Interviewer: A helical lysine flanked by hydrophobic side chains marks this site on the leucine-responsive regulatory protein from Euryarchaeota. The target reads: MDEIDDAILRELQKDGRMSMAELGSMLGIAPSTVFKRIEKLKNAGILERFTIVINQKCFEHTLVAFLNVRVHPDGKPEVEEFMRSLPSILELYEVLEPGDFFVKVRVQNISELKRSVLVPLSGLPGVRDIQTIISVRKVKEQT

The starting 64-residue minibinder reads: GNLIFYGIEFDADELADFTEYLAENEGEDSVERNLEALRQEDDEEAQEILEIMEEALERWRRRQ

Folding the sequences together gives this model.
Amino acid sequence: MDEIDDAILRELQKDGRMSMAELGSMLGIAPSTVFKRIEKLKNAGILERFTIVINQKCFEHTLVAFLNVRVHPDGKPEVEEFMRSLPSILELYEVLEPGDFFVKVRVQNISELKRSVLVPLSGLPGVRDIQTIISVRKVKEQT
Amino acid sequence: GNLIFYGIEFDADELADFTEYLAENEGEDSVERNLEALRQEDDEEAQEILEIMEEALERWRRRQ
Repeated sequence: MDEIDDAILRELQKDGRMSMAELGSMLGIAPSTVFKRIEKLKNAGILERFTIVINQKCFEHTLVAFLNVRVHPDGKPEVEEFMRSLPSILELYEVLEPGDFFVKVRVQNISELKRSVLVPLSGLPGVRDIQTIISVRKVKEQT
Repeated sequence: GNLIFYGIEFDADELADFTEYLAENEGEDSVERNLEALRQEDDEEAQEILEIMEEALERWRRRQ
């Protein structure tokens, strides 16, 4: 990935609706070259998809929690797949310590956290334990 | 009635149930750390939440 590819990605991160012509004009290259570079980035899996950034004030009354989920080695793929499927899980990381997974969850209230996330997750045979961290105030969150 | 802490609503019965769930499944030491954090808050609603959670933890302990 070279300087042109980096520039294309940075501009698309600022405005994902930029045209090939606009990118080409900005970077001093032909729109057809921009198209070819974007296709390469897609085929390489570097440019995965376009998405939106939502103003977090629309979630201001939701509860955010973080989980440390420890798993038995044999059950790890099943637990990971289950967590991938939960819409309330926003971020899922495999971590070294206090491992094995660190998870960001957003729900409407603590009853939903228990019912829709904690109980089902703890019921999986592969889960050894869960440690729950309740976030009470979102001081900063940046995409 | 509901309690509001940092803009998040907490129902007293749900909070008590959740506290007992945490004690049972994550351990009472985990609950005590949350209680200590609440004790440090200079906020009336935090102290009401603390009272509900303390009572719930005590009920859980008596059942052990």

How does it meet that lysine?

Designer: Binder Asp17 forms a salt bridge with it, target Lys114, while binder Phe18 and Tyr21 lie against it. Every structure and outcome here is computed, not measured. Each design edits the baseline, the best binder so far.

Interviewer: What about phenylalanine 5 to isoleucine with arginine 33 to glutamate?

Designer: Phe5, on the binder's first strand, touches target Val136; Arg33, on its second helix, grazes target Gln131. The predicted effect is negative. No reliable bound arrangement emerges, so contacts cannot explain why.

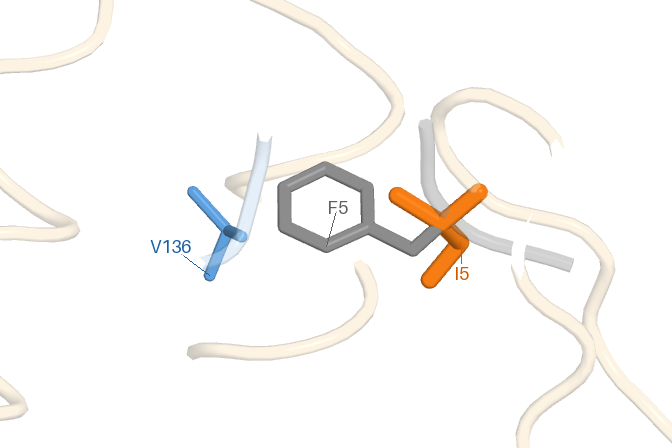
Phenylalanine 5 (gray) to isoleucine (orange), beside target Val136 (blue). Here and below, any dashes link polar atoms that lie close in one sampled model; the text counts only contacts that most of the models share.

Interviewer: And phenylalanine 5 to tyrosine, isoleucine 8 to lysine, phenylalanine 18 to glutamate and leucine 22 to alanine?

Designer: Phe5 and second-strand Ile8 share target Val136, with Ile8 also reaching target Leu63. On the first helix, Phe18 nestles among target Ile110, Leu113, Lys114, Leu118 and Ile134, while Leu22 brushes target Thr132. The modelled interface deteriorates sharply. Placement becomes uncertain, plausibly because charges are costly to bury against hydrophobic surfaces.

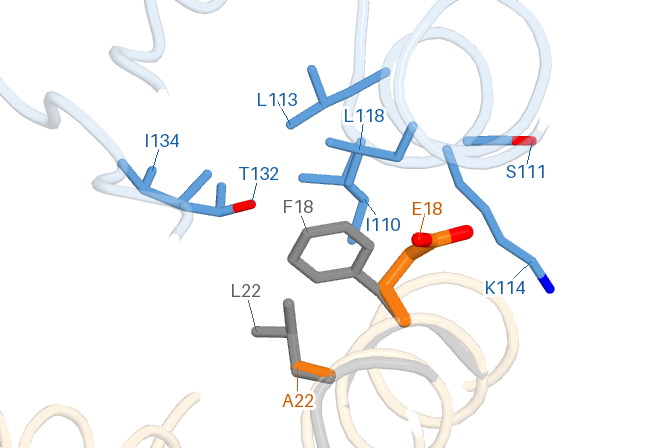
Phenylalanine 18 to glutamate and leucine 22 to alanine, overlaid on the baseline pose near target Leu113 and Thr132.

Interviewer: What of tyrosine 6 to lysine, glycine 7 to histidine, isoleucine 8 to tryptophan and glutamate 26 to tyrosine?

Designer: In the binder's loop, Tyr6 touches target Val136 and Arg137, and Gly7's backbone hydrogen-bonds to target His61. Ile8 meets target Leu63 and Val136. First-helix Glu26 lies along target Ile130 through Thr132, hydrogen-bonding to that threonine's backbone and side chain. This design is strongly disfavored by the calculation. It finds no dependable position; added bulk may crowd the site.

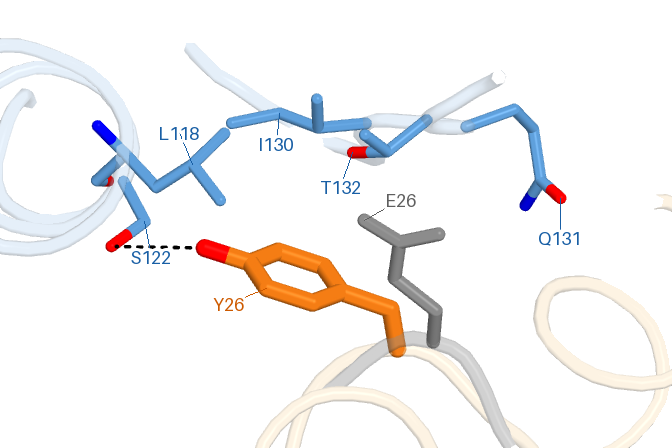
Glutamate 26 to tyrosine, near target Ile130, Gln131 and Thr132.

Interviewer: How about tyrosine 6 to threonine with phenylalanine 18 to tyrosine?

Designer: Tyr6 rests on target Val136 and Arg137; Phe18 fills the pocket around target Leu113. The pair greatly underperforms in silico, with no trustworthy pose. A buried hydroxyl may lack a hydrogen-bond partner, though losing the loop's ring could also matter.

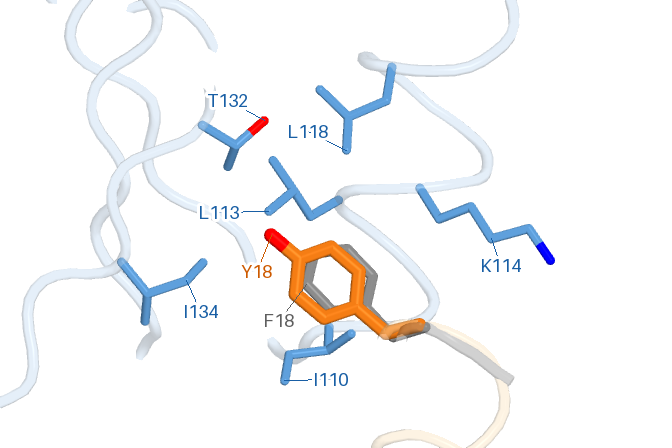
Phenylalanine 18 to tyrosine, among target Ile110, Leu113 and Ile134.

Interviewer: Take leucine 15 to isoleucine, phenylalanine 18 to threonine, tyrosine 21 to tryptophan and leucine 22 to methionine.

Designer: Along the first helix, Leu15 touches target Ile110, Phe18 occupies the pocket, Tyr21 covers target Lys114, Leu118 and Val119, and Leu22 skims target Thr132. This is predicted to weaken binding. The pose is unresolved, but threonine may leave the pocket underfilled.

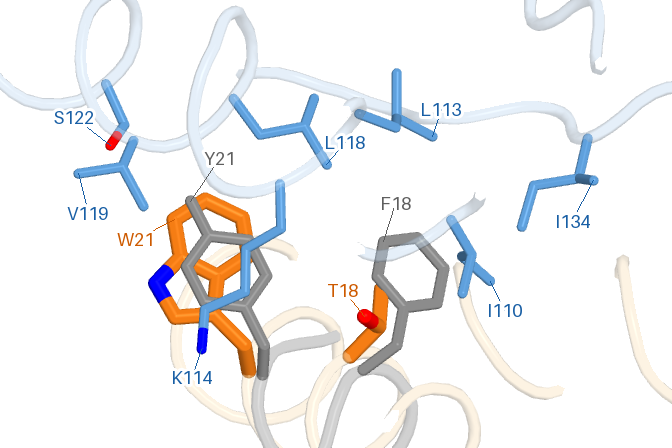
Tyrosine 21 to tryptophan and phenylalanine 18 to threonine, near target Lys114 and Leu118.

Interviewer: And glutamate 14 to isoleucine, leucine 15 to valine, tyrosine 21 to aspartate and leucine 22 to glutamine?

Designer: Glu14 meets target Ser111 and, like Leu15, target Ile110. Tyr21 covers the patch around target Leu118; Leu22 grazes target Thr132. The predicted effect is strongly negative. The binder has no clear placement, perhaps because its helix loses hydrophobic cover.

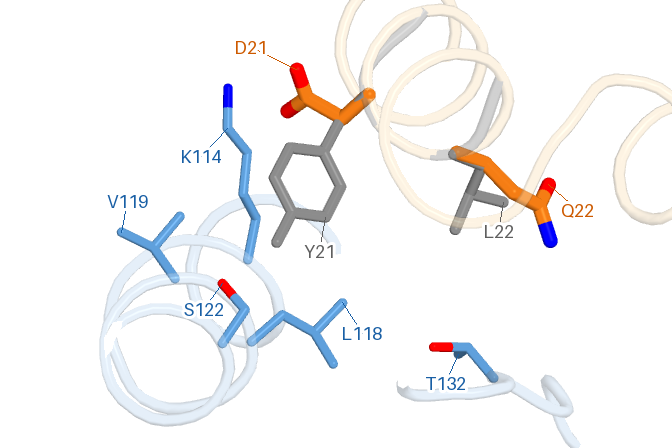
Tyrosine 21 to aspartate and leucine 22 to glutamine, overlaid on the baseline pose near target Leu118 and Thr132.

Interviewer: What about glutamate 14 to arginine with glutamate 26 to aspartate?

Designer: Glu14 sits against target Ile110 and Ser111; Glu26 hydrogen-bonds to target Thr132. The modelled interface deteriorates badly, leaving contacts uncertain. Aspartate may be too short to reach the threonine, or the charge reversal may hurt.

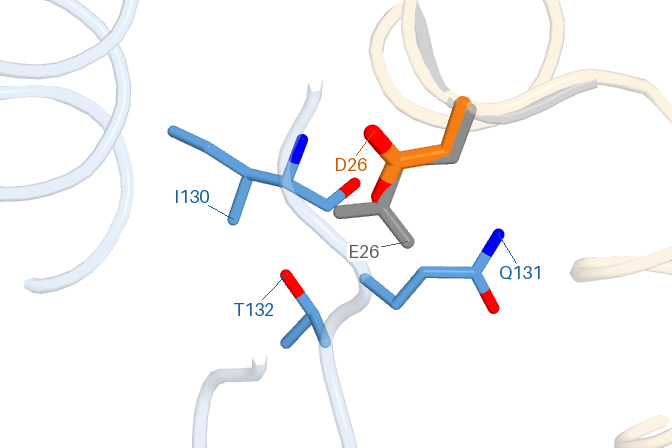
Glutamate 26 to aspartate, overlaid on the baseline pose near target Thr132.

Interviewer: And phenylalanine 5 to leucine with glutamate 14 to aspartate?

Designer: Phe5 touches target Val136, and Glu14 target Ile110 and Ser111. This design outperforms the baseline in silico and replaces it. Both new residues keep those partners. Binder Ile8 trades target Val136 for target His61 and Thr62, and binder Phe10 gains target Leu63. Smaller side chains may let the strands settle differently.

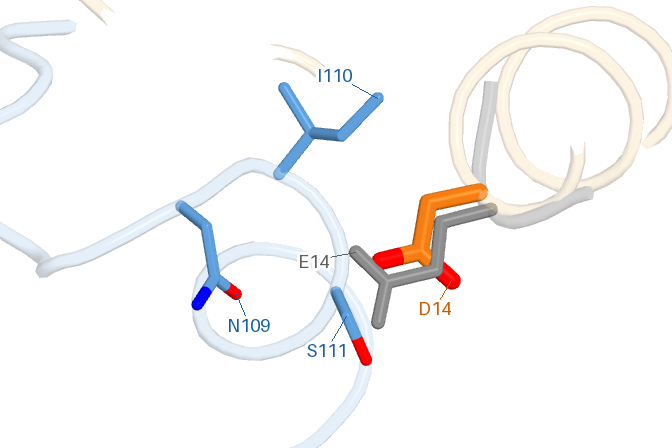
Glutamate 14 to aspartate, beside target Ile110 and Ser111.

Interviewer: How does leucine 15 to phenylalanine with serine 30 to isoleucine fare?

Designer: Leu15 contacts target Ile110; second-helix Ser30 has no lasting partner. The pair is disfavored by the calculation. Phe15 keeps that contact, Ile30 reaches target Gln131, and binder Arg33 and Asn34 gain target Ile133, with Asn34 also bonding to target Thr132's backbone. Binder Asp14 loses target Ile110, but the contacts don't readily explain the outcome.

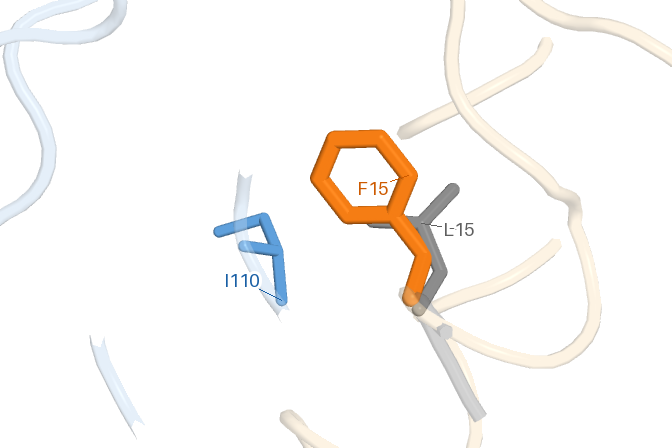
Leucine 15 to phenylalanine, beside target Ile110.

Interviewer: What of aspartate 14 to arginine with tyrosine 21 to phenylalanine?

Designer: Asp14 touches target Ile110 and Ser111, and Tyr21 target Lys114, Leu118 and Val119. Together the edits are predicted to weaken binding greatly. Phe21 retains its partners, while Arg14 hydrogen-bonds to target Ser111 but leaves Ile110. Positive charge may suit the lysine-bearing target helix poorly, though the missing hydroxyl could contribute.

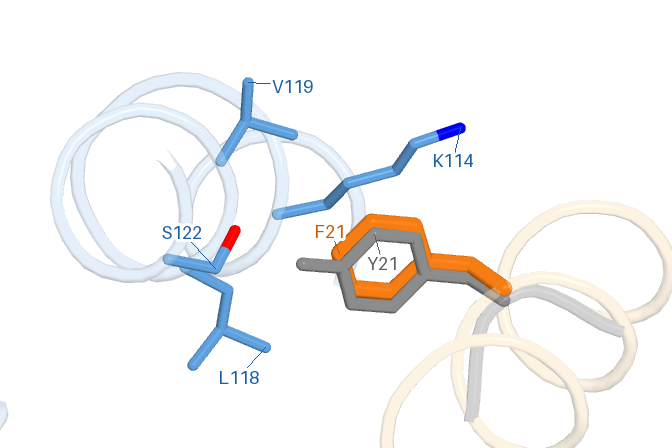
Tyrosine 21 to phenylalanine, near target Lys114, Leu118 and Val119.

Interviewer: Consider leucine 5 to phenylalanine, leucine 15 to glutamate, aspartate 17 to glutamate and glutamate 26 to serine.

Designer: Their main target partners are Val136, Ile110, Lys114 and Thr132, respectively. In silico, this design underperforms by a wide margin. No convincing pose appears; serine may fall short of the threonine, and glutamate probably suits target Ile110 less than leucine does.

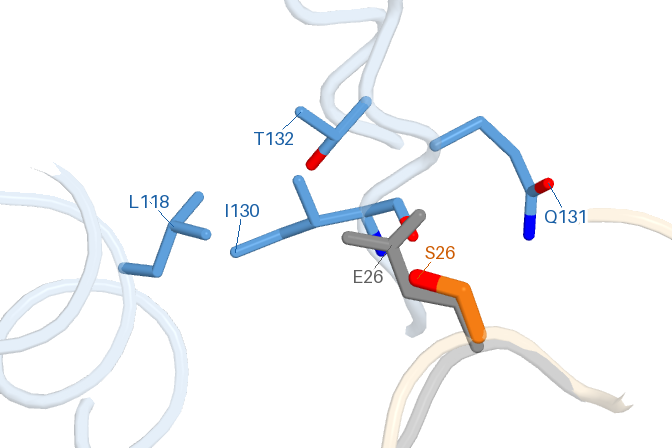
Glutamate 26 to serine, overlaid on the baseline pose near target Gln131 and Thr132.

Interviewer: And glutamate 26 to glutamine with arginine 33 to methionine?

Designer: Glu26 hydrogen-bonds to target Thr132; Arg33 only brushes target Gln131. The modelled interface improves, making this the baseline. Gln26 keeps the hydrogen bonds, and Met33 lies against target Gln131 and Ile133. Binder Asn34 bonds to the target backbone at Thr132 and Ile134, and binder Tyr21 to target Ser122, although binder Asp14 and Leu15 lose target Ile110. Glutamine offers glutamate's reach without a charge to bury, which may help, but neither edit is isolated.

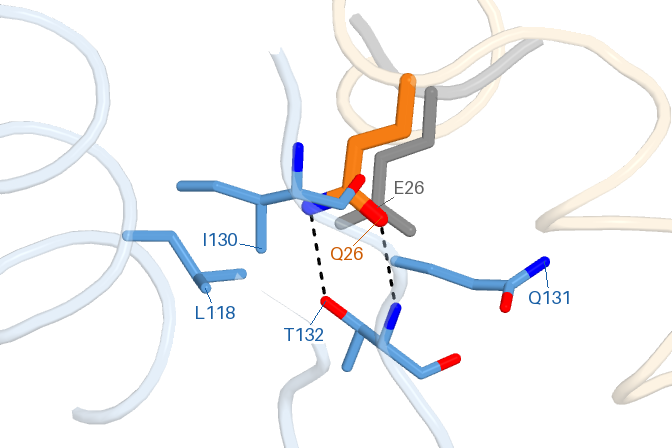
Glutamate 26 to glutamine, near target Ile130, Gln131 and Thr132.

Interviewer: What about tyrosine 6 to aspartate, isoleucine 8 to valine, aspartate 29 to arginine and serine 30 to isoleucine?

Designer: Tyr6 touches target Val136 and Arg137, and Ile8 target Leu63. Asp29 has no regular partner; Ser30 skims target Gln131 and Thr132. The predicted effect is positive, and all four edits join the baseline. Asp6 touches target Arg137 and forms a salt bridge and a backbone hydrogen bond with target Lys138, so complementary charge may help. Val8 meets target Thr62 and Leu63. Ile30 rests on target Gln131, which Arg29 grazes. Binder Leu38 and Glu41 gain target Val136, while binder Met33 loses its contacts.

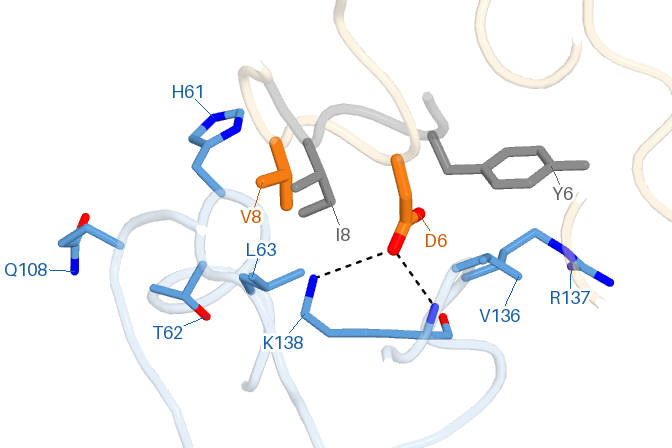
Isoleucine 8 to valine and tyrosine 6 to aspartate, near target Leu63, Arg137 and Lys138.

Interviewer: And isoleucine 30 to proline with leucine 38 to glutamine?

Designer: These second-helix residues touch target Gln131 and Val136, respectively. The design is heavily disfavored by the calculation, and its placement is unreliable. Proline, lacking a backbone amide hydrogen, may disrupt the helix, while glutamine likely sacrifices hydrophobic contact.

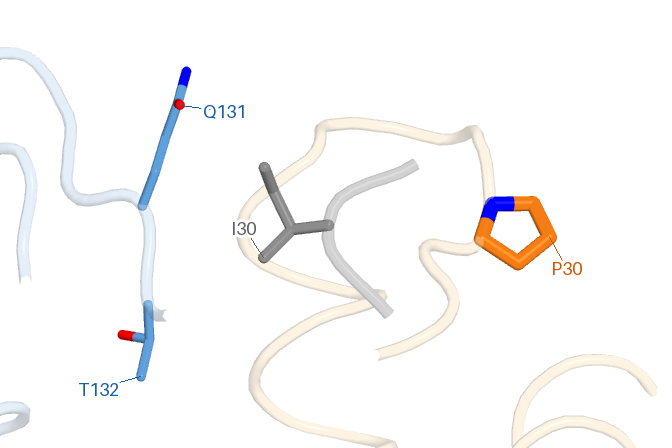
Isoleucine 30 to proline, overlaid on the baseline pose near target Gln131.

Interviewer: Take leucine 3 to valine, leucine 5 to phenylalanine, glutamate 9 to valine and glutamate 41 to arginine.

Designer: Leu3 lacks a consistent partner, Leu5 touches target Val136, and Glu9 brushes target Asn109. Loop residue Glu41 meets target Val136 and salt-bridges target Arg137. This is predicted to weaken binding substantially. The edited strand positions keep their contacts, but Arg41 faces the target arginine, and binder Asp6 loses its salt bridge. Repulsion is a plausible cause.

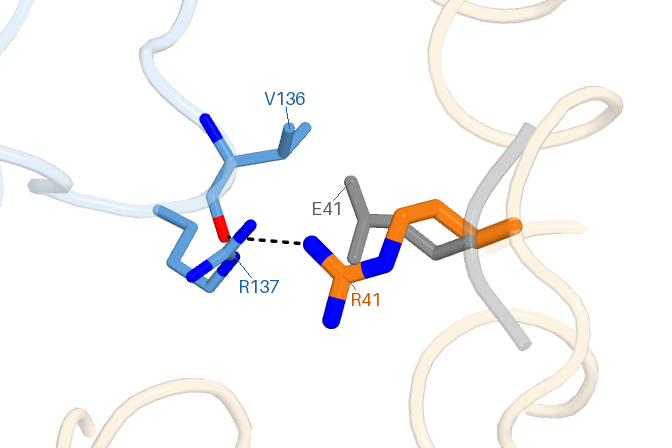
Glutamate 41 to arginine, beside target Val136 and Arg137.

Interviewer: How about aspartate 17 to tyrosine with asparagine 34 to tyrosine?

Designer: Asp17 pairs with target Lys114; Asn34 bonds to the target backbone at Thr132 and Ile134. The modelled interface deteriorates severely. No credible pose remains, possibly because bulky rings cannot reproduce those compact polar links.

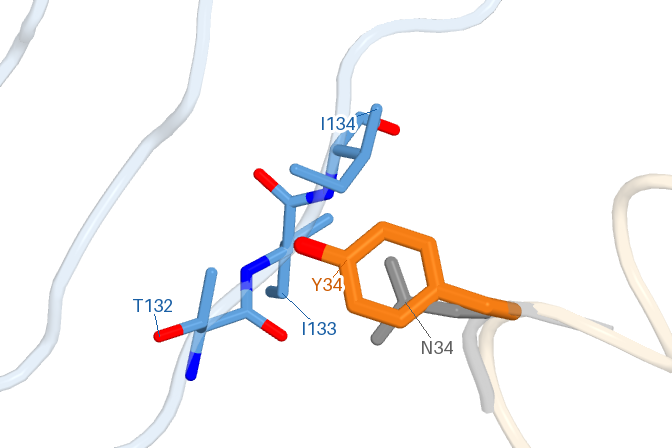
Asparagine 34 to tyrosine, overlaid on the baseline pose near target Thr132 and Ile134.

Interviewer: Which design is best overall?

Designer: The one carrying Leu5, Asp6, Val8, Asp14, Gln26, Arg29, Ile30 and Met33. It far outperforms the start in silico, with a confidently predicted interface. It reads: GNLILDGVEFDADDLADFTEYLAENQGERIVEMNLEALRQEDDEEAQEILEIMEEALERWRRRQ

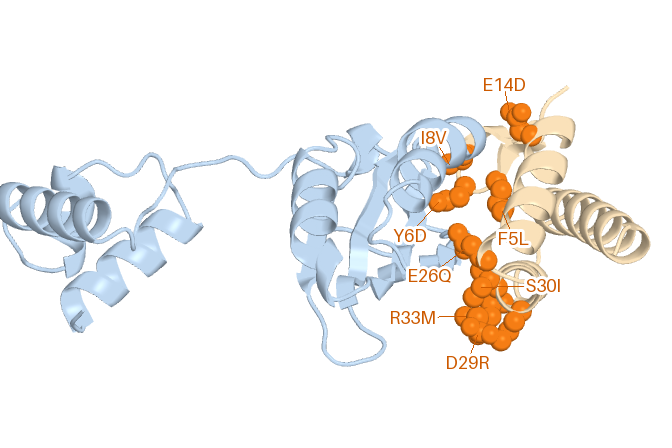
The final complex, with the target pale blue, the binder pale orange and side chains differing from the start as orange spheres.

Interviewer: What does this target want from a binder?

Designer: The predictions favor a hydrophobic center: binder Phe18 in the pocket around target Leu113, Tyr21 over target Leu118 and Val119, and Phe10 and Leu15 on target Ile110. Aliphatic binder residues extend it, Val8 at target Leu63, and Leu5 and Leu38 at target Val136.

Around that, they favor amides at binder positions 26 and 34 for the target strand containing Thr132, the Gly7 backbone bond to target His61, and acids at binder positions 6, 17 and 41 facing target Lys138, Lys114 and Arg137, respectively.

They disfavor binders with polar groups at position 18, short or bulky replacements at 26, arginine at 14 or 41, or proline at 30. Because the edits come in groups, each single-position preference remains an inference.